Engineer: The target is an SH3 domain-containing protein from Streptomyces, possibly just one domain of it. The site is mostly loops, with some strand and helix, and the binder is a 78-residue minibinder.

Target sequence: MKLSKRVASLFATTTLLGTTLVGLSAADASAAGVCDQSFLVGNKTSGGGNLRWNAAIRPKPYESCGSYGTFAEGTKFWYWCDTYNDYGNRWIYGRVDGTQTTGWIYAPNVAPVSGLVSCF

Starting binder: NAFELMKDLDVDSAAGKALGDAFYRELGATPEEFREYTQDPELMRSAVEKSPAIEEMFKDVARQLAFVRRNKERRQQQ

The two are predicted to dock like this:
Amino acid sequence: MKLSKRVASLFATTTLLGTTLVGLSAADASAAGVCDQSFLVGNKTSGGGNLRWNAAIRPKPYESCGSYGTFAEGTKFWYWCDTYNDYGNRWIYGRVDGTQTTGWIYAPNVAPVSGLVSCF
Amino acid sequence: NAFELMKDLDVDSAAGKALGDAFYRELGATPEEFREYTQDPELMRSAVEKSPAIEEMFKDVARQLAFVRRNKERRQQQ
Repeated sequence: MKLSKRVASLFATTTLLGTTLVGLSAADASAAGVCDQSFLVGNKTSGGGNLRWNAAIRPKPYESCGSYGTFAEGTKFWYWCDTYNDYGNRWIYGRVDGTQTTGWIYAPNVAPVSGLVSCF
Repeated sequence: NAFELMKDLDVDSAAGKALGDAFYRELGATPEEFREYTQDPELMRSAVEKSPAIEEMFKDVARQLAFVRRNKERRQQQ
């Protein structure tokens, strides 16, 4: 943190690019909204389920971060892994059957849900 | 500190492979060499400072590692 010390703690808050010295081990360096987070996920194959109703597949595990589109009730979704986002909501990463669309679906929008491993 | 977070990076994960591929493309680093970079904050910093492509991927991976840590800590407090 020598650079941030010299920059007068400009990295210490969400108002600057700084980080805290106390938080050297675990502090989130980014103060941006949830949509600026990165989610690099590989295929961890856990099985699949079907959409319980029309539901969106999204680039990130948050409703606010856009969508790749809405898919119809009954659509098969192959589950690769899951995570809980910053709000404690469960999201499943996977692939829409018959397509190359991969992304996140809010877990209550699919069934059955079992056998998932964490994405991270 | 993002550089300390890299010590927790699973180099065989999707994120680890993405950053490792950037190291291979930019520096010719083998997977074994890349592992050494992840465990040494000063060595990693030197690579990030030399290559904008490595810096860009490093930031993405660091944001993901921070997310993972926050969620792990939240679960442990409940």

How do they meet?

Analyst: All structures and effects on binding here are a model's predictions, with nothing measured. Helix 5 of the binder supplies most of the contacts. Its Q64, F67 and V68 cover a hydrophobic patch made of target F39, L40 and F120, while its R70 and R74 reach the target's acidic D86. From helix 2, binder A14 and A15 touch target V41 and L40. This design is the first template, the running best on which each mutant is built and judged.

Engineer: What does F67L/R70H do?

Analyst: Predicted affinity is much lower, and the mutant cannot be placed reliably. In the template, the F67 ring lies against target F39, N85, D86 and F120, while R70 forms a salt bridge with target D86 and a hydrogen bond to Q37. Leucine offers less surface, and histidine is shorter than arginine and mostly neutral, so either could be responsible.

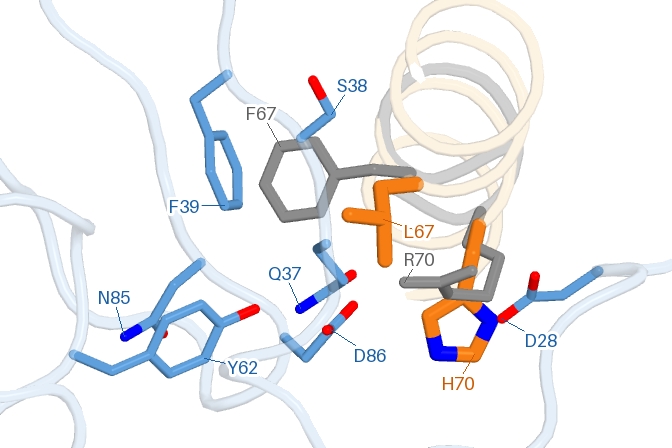
F67L/R70H near target Q37, F39, N85 and D86, with old side chains gray, new ones orange and target residues blue. Throughout, dashed lines are the polar contacts of just the one model drawn; a bond that most other predictions lack is treated as absent in the text.

Engineer: And F67T/R74N?

Analyst: It is predicted to be very damaging, again with no dependable binding position. Threonine probably cannot fill the space of the ring. Binder R74 rests on target D86 and hydrogen-bonds to the N85 backbone, which a short asparagine may not reach. The two effects cannot be separated.

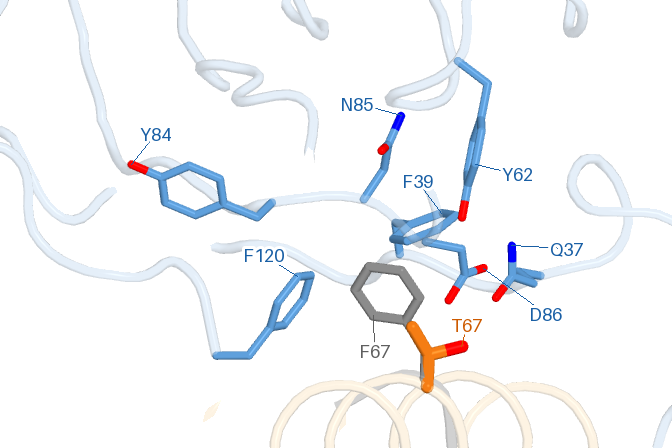
F67T beside target F39, N85, D86 and F120.

Engineer: What about Q64M?

Analyst: This is predicted to be tolerated, with no real gain, so the template stays. Glutamine touches target S38, F39, L40 and F120 and hydrogen-bonds to the L40 backbone. Methionine keeps the three hydrophobic partners but gives up S38 and the bond. Binder A15 also leaves target L40, and binder R70 loses its bond to Q37. A long nonpolar chain apparently packs well enough to compensate.

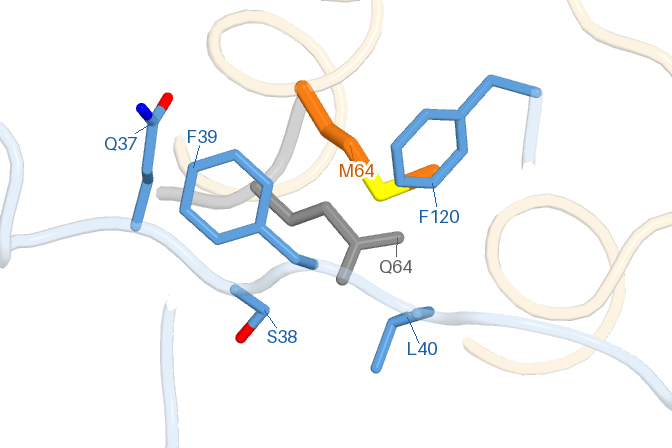
Q64M among target S38, F39, L40 and F120.

Engineer: How does D60Q/Q64K fare?

Analyst: Predicted affinity is far lower, and no clear binding mode emerges. Binder D60 originally touches target S38, while Q64 sits on the hydrophobic patch. Lysine has methionine's reach but brings a charge, which is probably costly to bury there. D60Q may contribute too.

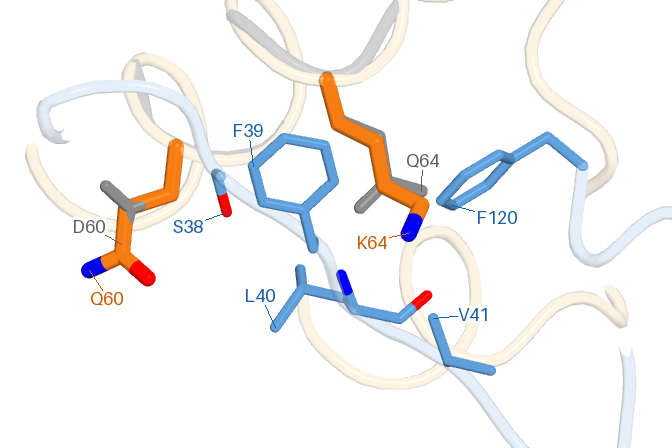
D60Q/Q64K near target S38, F39, L40 and F120.

Engineer: What happens with L5T/V68Y?

Analyst: The pair is predicted to be severely damaging, leaving the binder's placement uncertain. Binder V68 leans on target F120, where tyrosine may be too bulky. Binder L5, in helix 1, has no stable contact with the target, but threonine there could weaken the fold.

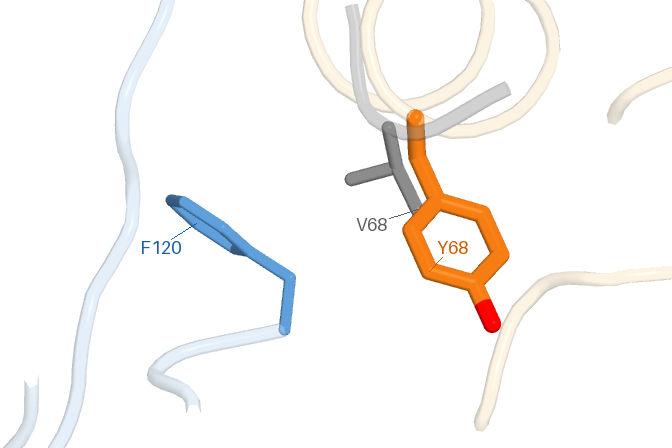
V68Y next to target F120.

Engineer: And V68A alone?

Analyst: Predicted affinity is lower. The mutant has no trustworthy pose to inspect, but alanine lacks valine's two branching methyl groups and presumably covers less of target F120. Even this small hydrophobic contact seems to matter.

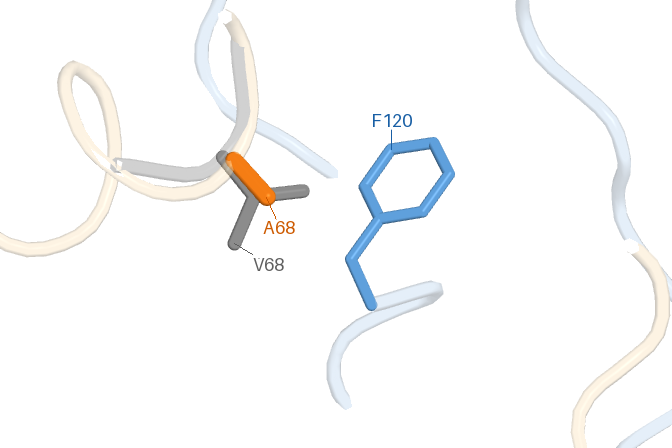
V68A next to target F120.

Engineer: What does D60I/N71Q give?

Analyst: Predicted affinity is higher, and this mutant becomes the template. Binder position 60 trades target S38 for L40, a natural partner for isoleucine. Binder N71 only grazes target Y84, N85 and D86, whereas the longer glutamine lies against the first two and hydrogen-bonds to D86. The binder also moves, so its R63 gains a hydrogen bond to the target G33 backbone and its R70 loses the one to Q37. Both mutations look useful, but neither can be credited alone.

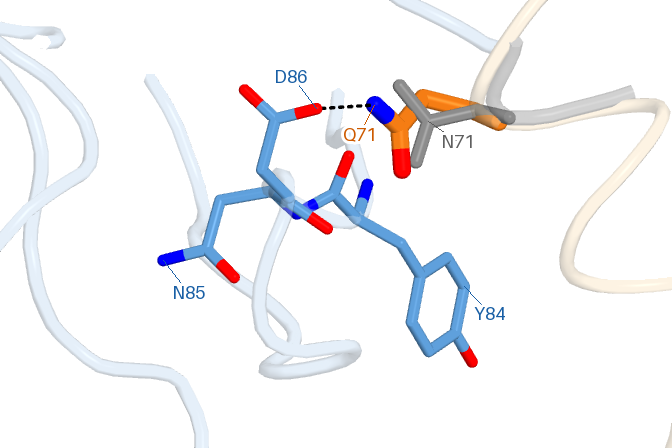
N71Q beside target Y84, N85 and D86.

Engineer: On that template, what about A14L/Q64S?

Analyst: It is predicted to be highly damaging, with no convincing docked position. Both original residues now touch target L40, and binder Q64 also bonds to its backbone and contacts target F120. Serine is probably too short to span that patch, and leucine may crowd helix 2 against the target loop.

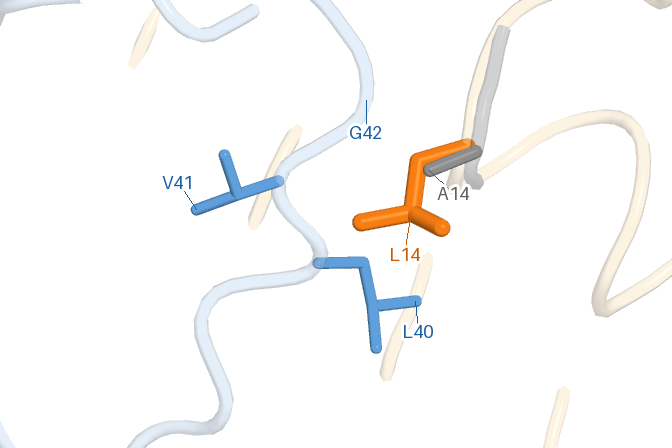
A14L near target L40, V41 and G42.

Engineer: How about I60E/R63S?

Analyst: This mutant has lower predicted affinity. Glutamate leaves target L40 for S38. Serine bonds to the S38 backbone, replacing arginine's bond to target G33 and its contact with Q37. In the shifted pose, binder Q64 regains target F39 and binder R70 regains Q37, but binder A14 and F67 part from L40 and D86, respectively. The new polar contacts apparently do not repay what is lost.

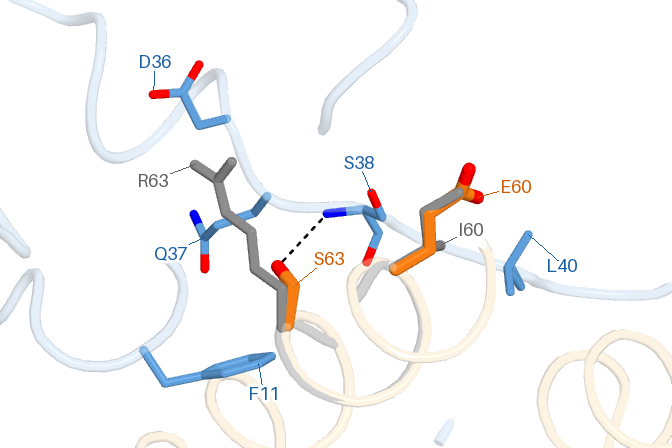
I60E/R63S near target D36, Q37, S38 and L40.

Engineer: And A14F/R63H?

Analyst: That is predicted to be damaging. Phenylalanine spreads over target L40, V41 and G42, where alanine touches only L40. Histidine, however, loses target G33 and Q37 and merely brushes D36 and S38. As the binder moves, its I60 picks up target S38 and its R70 bonds to Q37, while its F67 loses D86. Losing arginine's reach may be the cost, though the larger residue at 14 could also be unhelpful.

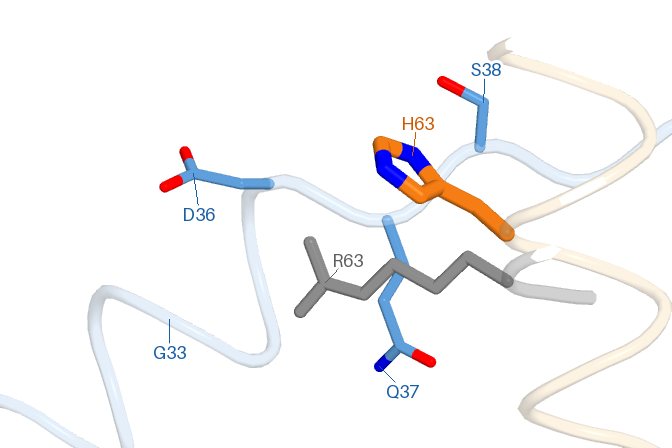
R63H beside target G33, D36, Q37 and S38.

Engineer: What comes of E49V/I60D?

Analyst: Predicted affinity is lower. Binder position 49, in helix 4, makes no lasting target contact either way. Aspartate at 60 returns from target L40 to S38, and the pose changes. Binder Q64 gains target F39, but binder A14 loses L40 and binder R63 loses G33 and Q37. Since Q71 is still present, this suggests that isoleucine helps in its own right, although E49V clouds the comparison.

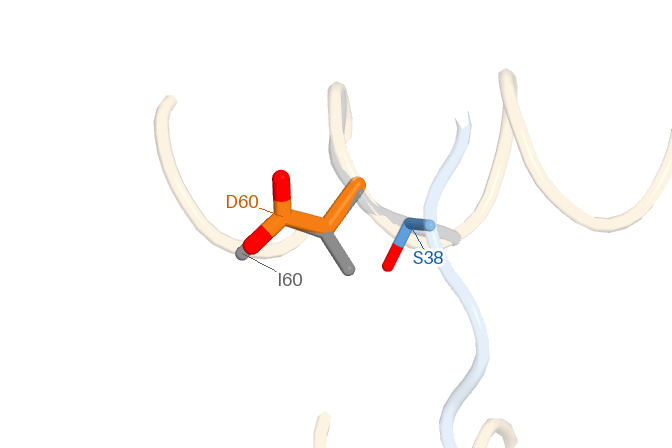
I60D next to target S38.

Engineer: What about A14P/G20A, both in helix 2?

Analyst: Together they are predicted to be damaging. Proline keeps target L40 and adds V41 as the binder shifts, while position 20 stays off the interface. The contacts do not explain the drop. Either mutation might alter the shape or packing of the helix.

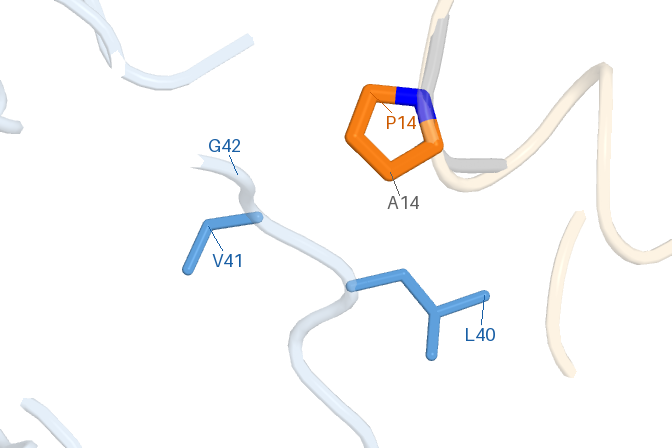
A14P near target L40, V41 and G42.

Engineer: And R25K/E55A?

Analyst: The pair is predicted to be advantageous and is carried forward in the template. Neither binder position, 25 in helix 2 or 55 in helix 5, holds a contact with the target before or after. The pose changes, but no direct interaction accounts for the gain.

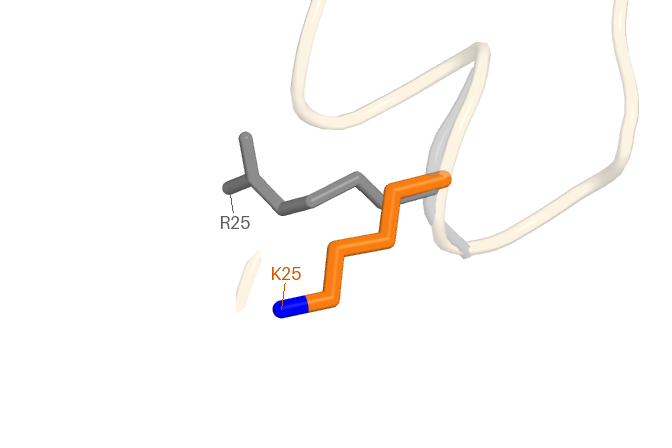
R25K, with no target residue close enough to draw.

Engineer: What does A2E do?

Analyst: Predicted affinity is higher, so A2E joins the template. This helix 1 position has no persistent target contact as either residue, though the binder again settles differently. Glutamate near the start of a helix can stabilize it, but that is only a possible explanation.

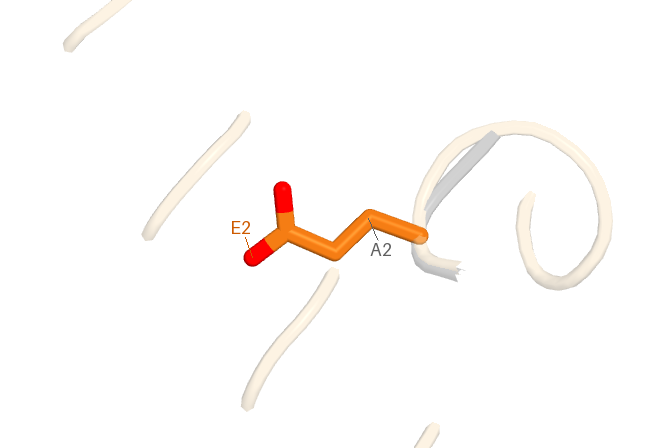
A2E, with no target residue near enough to show.

Engineer: How does M57I/R63L do?

Analyst: Its predicted affinity is much lower. Binder M57 skims target L40, and isoleucine loses even that. Leucine's side chain cannot make arginine's hydrogen bond to target G33 and hardly reaches Q37. Binder F67 also loses target D86. Removing the polar anchor probably hurts, and a beta-branched residue at 57 may disturb helix 5 as well.

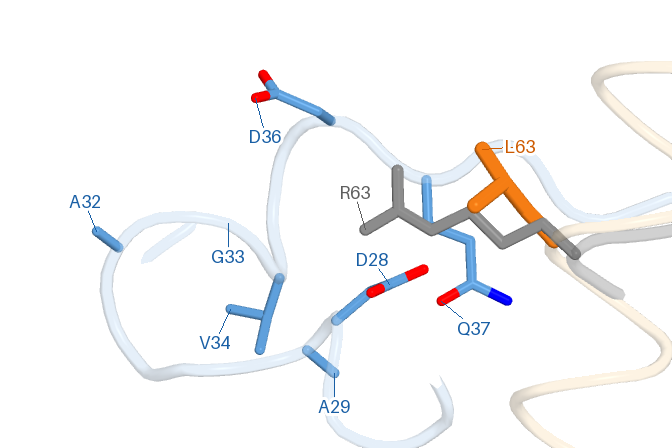
R63L near target G33, V34, D36 and Q37.

Engineer: And V61I/R63L?

Analyst: It is predicted to be damaging, so the template stays. Binder position 61 only grazes target L40 as either residue, and L63 again misses G33, just brushing D36 and Q37. Binder I60 and Q64 both lose their packing against target L40, binder F67 swaps D86 for T83, and binder R70 bonds to Q37. The shared R63L is a likely cause, but the smaller drop here suggests that the accompanying mutation matters too.

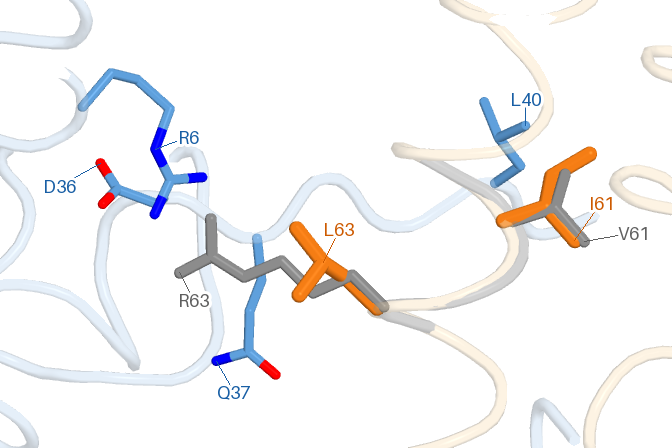
V61I/R63L near target D36, Q37 and L40.

Engineer: Which design is best overall?

Analyst: The one carrying A2E/R25K/E55A/D60I/N71Q. Its predicted affinity is far higher than that of the start, and its interface is modelled with confidence.

Final binder: NEFELMKDLDVDSAAGKALGDAFYKELGATPEEFREYTQDPELMRSAVEKSPAIAEMFKIVARQLAFVRRQKERRQQQ

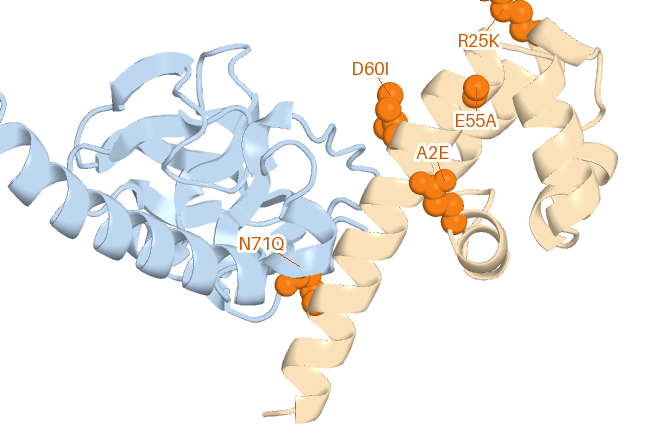
The final complex, with the target pale blue, the binder pale orange and side chains that differ from the start as orange spheres.

Engineer: So what does this target want from a binder?

Analyst: The predictions favor a helix that covers target F39, L40 and F120, with polar anchors at both ends. In the middle of that binder surface, they favor hydrophobic I60, a long uncharged residue at 64 such as glutamine or methionine, aromatic F67 and medium-sized V68. At one end, binder R63 reaches the target G33 backbone. At the other, binder R70, Q71 and R74 gather around target D86, while Q71 and R75 lie against target Y84. Small alanines at binder 14 and 15 flank target L40, and changes away from the interface, such as A2E, can also help.

The predictions argue against trimming V68 to alanine. Less directly, since the evidence comes from paired mutations, they disfavor an acidic residue at 60, shorter replacements for the arginines at 63, 70 and 74, lysine or serine at 64, losing the ring at 67, tyrosine at 68, and bulk or proline at 14.